Side-chain requirements for a nanobody against a DUF2470 protein

The site on this DUF2470 domain-containing protein from Prochlorococcaceae is largely helical and mixes aliphatic side chains and methionines with histidines and charged residues. A binder has to cover nonpolar surface here without leaving the polar groups beside it short of water or partners. The binder examined is a nanobody (VHH). All structures and effects described are unverified predictions from a structural model, not measurements.

Target sequence: MSADPLTAAVSERICKHMNDDHADAVLSYARHYGGIQQADQARMLAIHPDAMELEVDGATIRVPFDHTLGDSEDAHRTLVAMLRALPGPA

Starting nanobody: QVQLQESGGGLVQPGGSLRLSCIASGRTFIIDVMGWFRQVPGKERTFVSGIRWIRGNTYYVNSVKGRFTISRDRAKNTVYLQMNSLKPEDTAVYYCAAKDFFGMGDYWGQGTQVTVSS

Co-folded model of the target and the binder:
């Protein structure tokens, strides 16, 4: 809710929440934006102002954002926007 | 603060239909899931149907599958439950529920009574 600077602690909190409650979204980011279509599992390791780091089947990948994140609320909106932009069911 | 307001409940005969609506309003609120629970007096609330807000996946308890349809209008922050082929066992208070995408809270409406009686 409140906007915080994108510190290591905020990154850790966002990653934990995404991994705990939205593992399906993290996998979709890895598949679609990371280009790893056959990924079986993915975890969010860190969120930085310019990119997020994902662990995908044991390998680390970097998924850039289309802008520099300004704070925690921008990170939230961006993650949701990226999920919303994924292709819908066929 | 998020508020959920249900409407559309009422009295209907078996085999009839009702459409429930629930509008979400409030400050910055990113909906993950909205849905419906129901409660018969003296029992716990039980899941009826839910919809993932962003991607649109739908979920139903087995007893309503094929009879109830959940949908949403993202522009109006509204979830709907079309209830067809209603049975007396569907009689309950129906509660709208919403979950924040980032875990800021779970929200509940005040409930709307659905009564299916001949």
């Amino acid at each position: 809710m409140s906007a915080d600077p994108l510190t290591a602690a905020v990154s850790e909190r966002i990653c934990k929440h995404m991994n705990d409650d939205h593992a399906d979204a993290v996998l979709s980011y890895a598949r679609h934006y990371g280009g790893i279509q056959q990924a079986d599992q993915a975890r969010m390791l860190a969120i930085h102002p310019d990119a997020m780091e994902l662990e995908v089947d044991g390998a680390t990948i970097r998924v850039p954002f289309d802008h520099t994140l300004g704070d925690s609320e921008d990170a939230h909106r961006t993650l949701v926007a990226m999920l919303r932009a994924l292709p819908g069911p066929a | 603060q998020v508020q959920l307001q249900e409407s559309g409940g009422g009295l209907v005969q078996p085999g009839g239909s009702l459409r429930l609506s629930c509008i979400a309003s409030g400050r910055t609120f990113i909906i993950d899931v909205m849905g419906w629970f129901r409660q018969v007096p003296g029992k716990e609330r039980t899941f009826v149907s839910g919809i993932r807000w962003i991607r649109g996946n739908t979920y139903y308890v087995n007893s309503v599958k094929g009879r109830f349809t959940i949908s949403r209008d993202r522009a109006k922050n509204t979830v709907y439950l079309q209830m067809n082929s209603l049975k007396p066992e569907d009689t309950a208070v129906y509660y709208c529920a919403a979950k924040d995408f980032f875990g800021m809270g779970d929200y509940w409406g005040q409930g709307t009574q659905v009564t299916v009686s001949s």

Numbering is sequential along each chain and follows no antibody scheme. In the starting complex, binder F101 and F102 in CDR3 lie against a target surface that includes H17, M18, H76 and V80. In CDR2, binder R52 pairs with target D24, while binder I54 and R55 sit near target L83. Each variant is compared with the template, meaning the best design up to that point.

1. R52H, in CDR2, is predicted to impair binding. The template's arginine forms a salt bridge with target D24, whereas the histidine variant cannot be placed reliably on the target. Histidine is shorter and mostly neutral, so lost reach or lost charge may be responsible. The mutation is dropped.

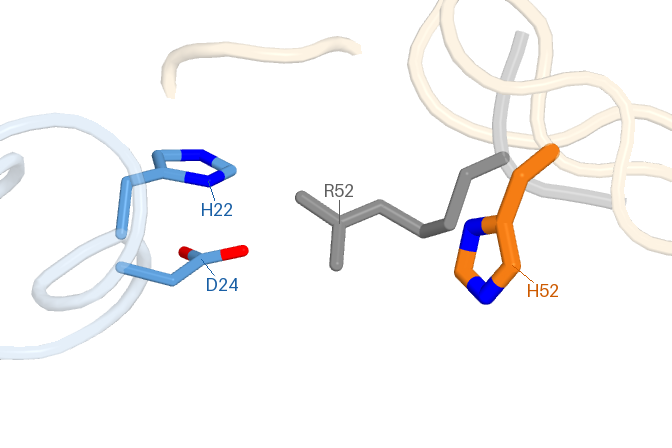
R52H beside target H22 and D24, with the old side chain in gray, the new one in orange and target residues in blue. Each close-up shows one of several predicted models, with close polar atoms joined by dashes; the text counts only contacts that most of the models share.

2. R52Y together with F101Y is computed to be unfavorable. In the template, binder R52 pairs with target D24, and the F101 ring rests against target M18, H22, V80 and L83. The variant has no dependable bound geometry. It removes a charge and adds a hydroxyl in largely nonpolar surroundings, and either change could carry the cost. Neither is kept.

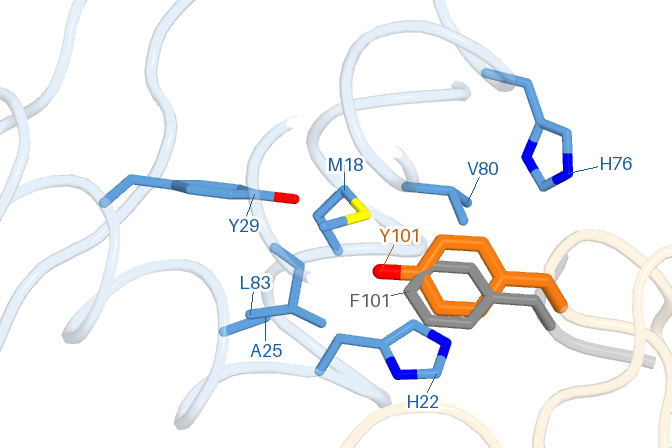
F101Y among target residues including M18, H22, V80 and L83.

3. G103S, in CDR3, leaves predicted affinity essentially unchanged. Glycine only grazes target H17, and serine does the same. A small side chain appears to fit at this edge of the interface without finding a useful partner, and the template retains glycine.

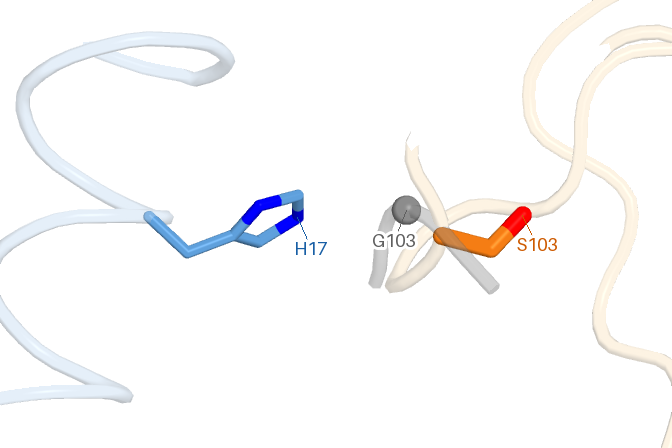
G103S next to target H17.

4. F101L is expected to reduce affinity. Besides the contacts of its ring, binder F101 makes backbone hydrogen bonds to target H17 and H22. How the leucine variant sits is uncertain. Because leucine is also nonpolar, the result suggests that hydrophobicity alone is insufficient and that the size or flat shape of the ring matters. Phenylalanine stays.

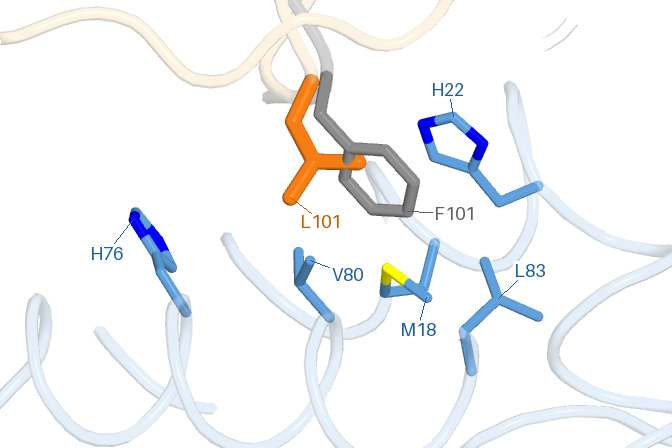
F101L laid onto the template's pose, with target M18, H22, H76, V80 and L83.

5. Combining R55L with G103Q is predicted to impair binding. Binder R55 lies along target L83 and L86 and hydrogen-bonds to the backbone of target P87, while binder G103 has only marginal contact with target H17. No reliable arrangement emerges for the variant. Leucine cannot supply a side-chain hydrogen bond, and glutamine adds bulk to CDR3, but these effects cannot be separated. The template is unchanged.

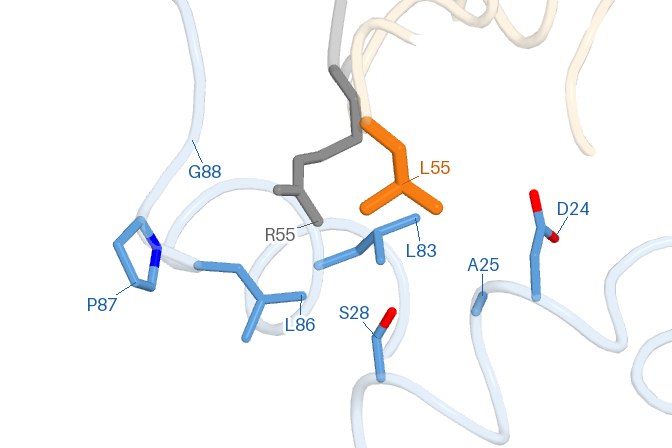
R55L with nearby target residues, including D24, L83, L86 and P87.

6. The CDR3 mutation F102H is computed to be unfavorable and is not retained. Phenylalanine here contacts target H17, H76 and V80, and the variant's placement is too uncertain to assign new contacts. A smaller, more polar ring is plausibly less able to cover the valine and the two histidines.

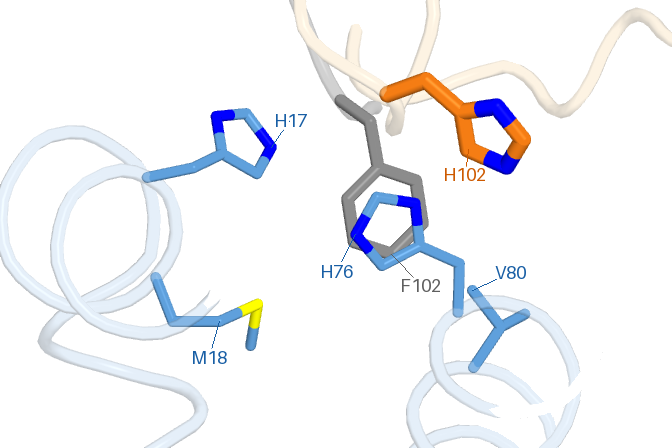
F102H with target H17, M18, H76 and V80.

7. F102W is expected to enhance affinity greatly. Tryptophan preserves the contacts with target H17, H76 and V80 and extends to target M1, I14, M18 and L79. The larger indole probably fills nonpolar space between the helices that phenylalanine leaves open. Elsewhere, a close approach of like charges, binder R74 and target R84, is absent from this model. The variant becomes the template.

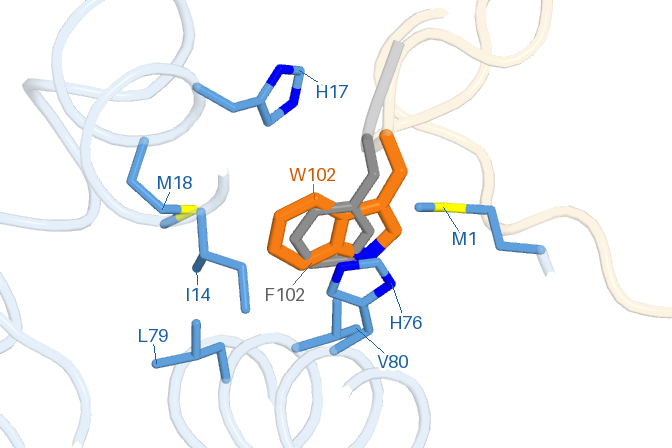
F102W with target M1, I14, H17, M18, H76, L79 and V80.

8. R52K is computed to be about neutral. The salt bridge to target D24 disappears, and lysine merely brushes target H22. That particular ion pair therefore seems dispensable. Set beside the histidine result, this suggests that a positive charge or a long, flexible side chain suffices at this position. The template keeps arginine.

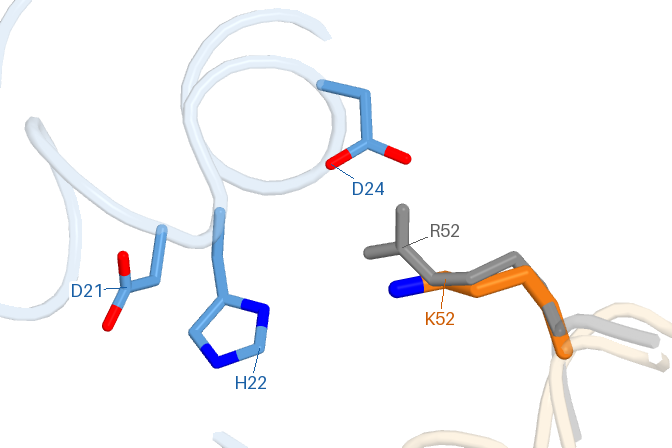
R52K near target D21, H22 and D24.

9. In CDR1, I30S is predicted to improve binding. Isoleucine rests on target V80, which serine scarcely reaches, but the neighboring binder F29 now settles against target R77, V80 and A81. Contacts are lost between binder D32 and target H22, and between binder R55 and target L83. The smaller residue may let the loop present its aromatic ring to the helix, outweighing those losses. I30S joins F102W in the template.

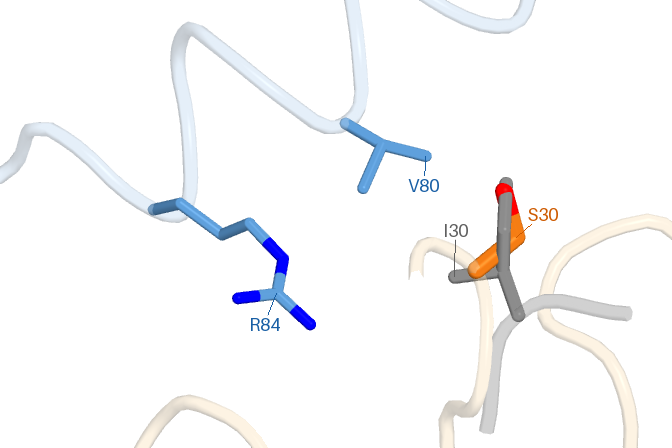
I30S beside target V80 and R84.

10. R52F with R55Q is expected to reduce affinity sharply. In the template, these arginines provide the salt bridge to target D24 and the hydrogen bond to the backbone of target P87, respectively. The variant lacks a well-defined binding mode. Removing both positive charges from CDR2 may weaken its hold, although neither mutation can be blamed individually. Both are discarded.

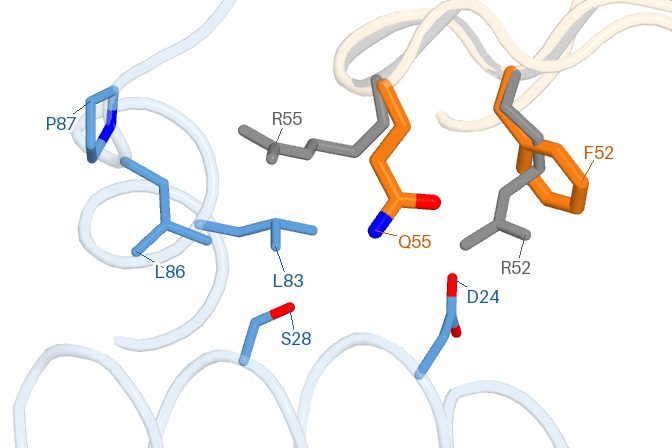
R52F and R55Q laid onto the template's pose, with target D24, S28, L83, L86 and P87.

11. The pair R52K and W53Y is computed to be favorable. Lysine again trades the salt bridge with target D24 for a glancing contact with target H22. Binder W53 only skims target R84, and tyrosine has no persistent partner. The gains appear elsewhere: binder R27 forms a salt bridge with target E73, and binder framework residue R74 hydrogen-bonds to the backbone of target R84. A small shift in seating could account for this, but contacts at the mutated positions do not. R52K alone is neutral on an earlier template and W53Y is not tested alone, so the credit belongs to the pair. Both enter the template.

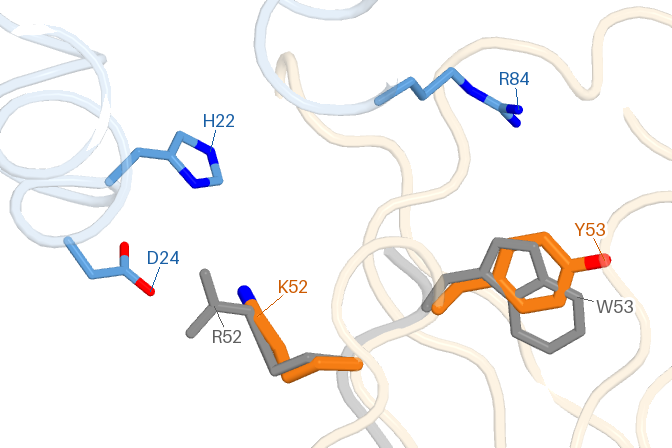
R52K and W53Y with target H22, D24 and R84.

12. W102I plus M104L is predicted to impair binding severely. Binder W102 spans target I14, H17, M18, H76, L79 and V80, and binder M104 touches target M1. The variant cannot be positioned with confidence. Isoleucine is unlikely to cover the area of an indole, though the change at 104 may also contribute. Neither mutation is carried forward.

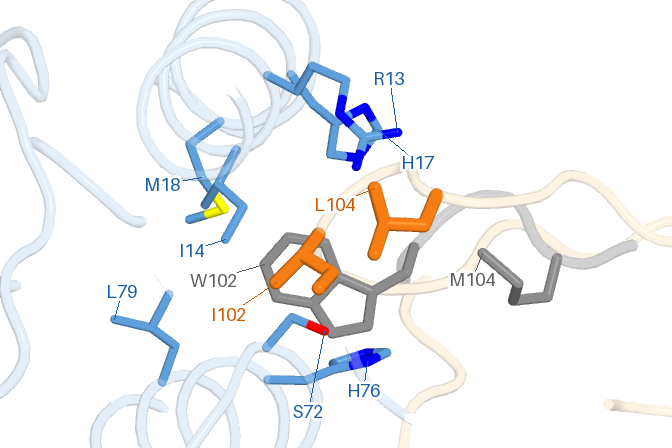
W102I and M104L with target residues including I14, H17, M18, H76 and L79.

13. With G103A, no appreciable change in affinity is expected. Alanine, like glycine, makes only slight contact with target H17, and binder M104 loses its contact with target M1 at no evident net cost. As with serine, a small side chain seems to be tolerated without benefit. Glycine remains.

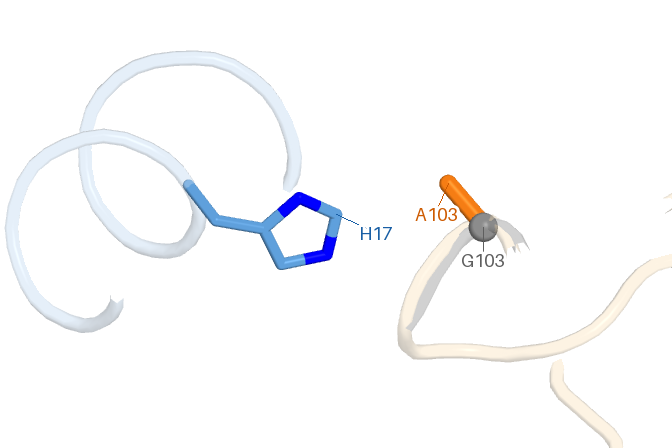
G103A next to target H17.

14. Y53E combined with F101T is computed to be strongly unfavorable. Binder Y53 has no stable target contact, whereas binder F101 engages target H17, M18, H22, V80 and L83 through its ring and backbone. The variant's contacts are unresolved. Loss of the ring is a plausible cause, consistent with F101L, but an effect of the added negative charge cannot be excluded. The template stands.

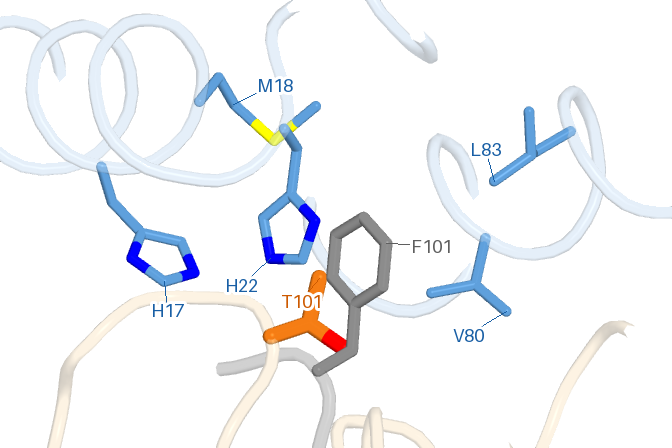
F101T with target H17, M18, H22, V80 and L83.

15. R55G is expected to reduce affinity. Arginine lies against target L86 and hydrogen-bonds to the backbone of target P87, while glycine has only a faint contact with target P89. This single mutation suggests that the long side chain helps hold the target's C-terminal loop. Glycine may also make CDR2 more flexible. Arginine is retained.

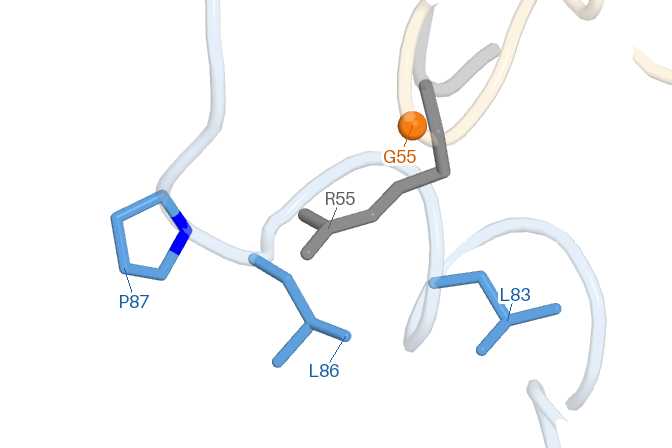
R55G near target L83, L86 and P87.

16. Together, S30F and W102R are predicted to impair binding greatly. In the template, binder S30 hardly meets target V80, and binder W102 covers the surface around target I14, M18 and L79. The variant yields no trustworthy complex. Arginine would bring charge to a largely nonpolar patch, and phenylalanine could crowd binder F29, but their shares of the loss are unknown. Both are set aside.

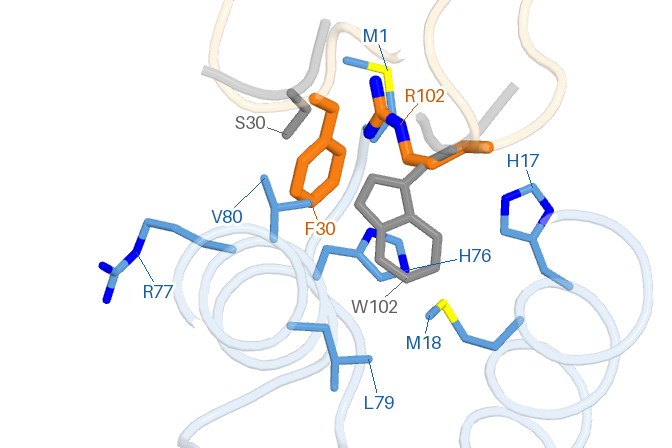
S30F and W102R laid onto the template's pose, with target residues including H17, M18, H76, R77 and V80.

17. F101K is computed to be highly unfavorable. The phenyl ring that covers target M18, H22, V80 and L83 is removed, and the variant has no settled placement. Lysine lacks the flat surface, and its charged amine would probably be costly to bury there. The template keeps phenylalanine.

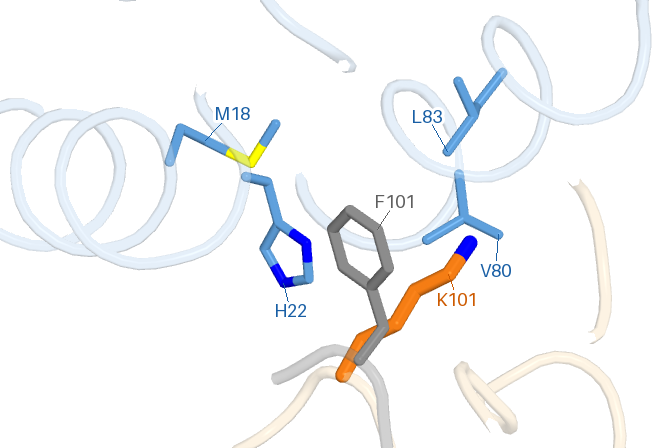
F101K laid onto the template's pose, with target M18, H22, V80 and L83.

The best design overall is variant 11, which carries I30S, R52K, W53Y and F102W. It is predicted to bind far better than the starting nanobody, and its interface is modelled with moderate confidence.

Final nanobody: QVQLQESGGGLVQPGGSLRLSCIASGRTFSIDVMGWFRQVPGKERTFVSGIKYIRGNTYYVNSVKGRFTISRDRAKNTVYLQMNSLKPEDTAVYYCAAKDFWGMGDYWGQGTQVTVSS

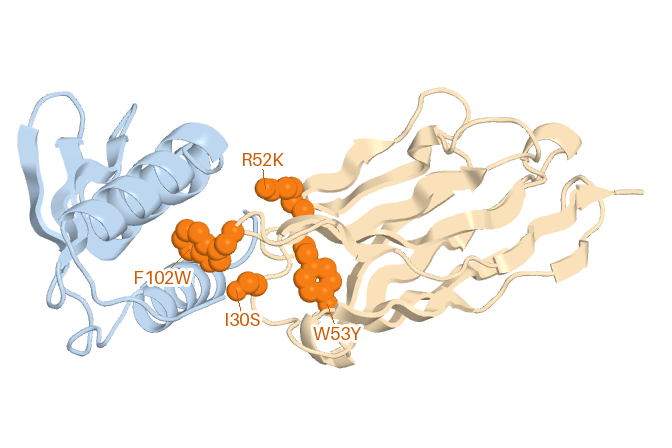
The whole final complex, with the target in pale blue, the binder in pale orange and side chains that differ from the start as orange spheres.

The predictions favor a binder centered on adjacent aromatic residues in CDR3. Position 101 is best served by phenylalanine, with its ring on target M18, H22, V80 and L83 and its backbone bonded to target H17 and H22. Position 102 favors tryptophan, whose broad ring reaches from target I14 and M18 across to L79 and V80. In CDR1, serine is preferred to isoleucine at 30, apparently because it lets binder F29 lie along target R77, V80, A81 and R84.

Around this core, the favored design places binder I54 against target L83 and R84, binder R55 at target L86 and the P87 backbone, and binder R27 opposite target E73. Binder R74 bonds to the backbone of target R84, though their like charges are close in the final model. Position 52 accepts arginine or lysine, the latter favorably when paired with tyrosine at 53, and position 103 tolerates glycine, alanine or serine. The predictions argue against smaller, polar or charged replacements at 101 and 102, and against giving up the long, basic side chains at 52 and 55.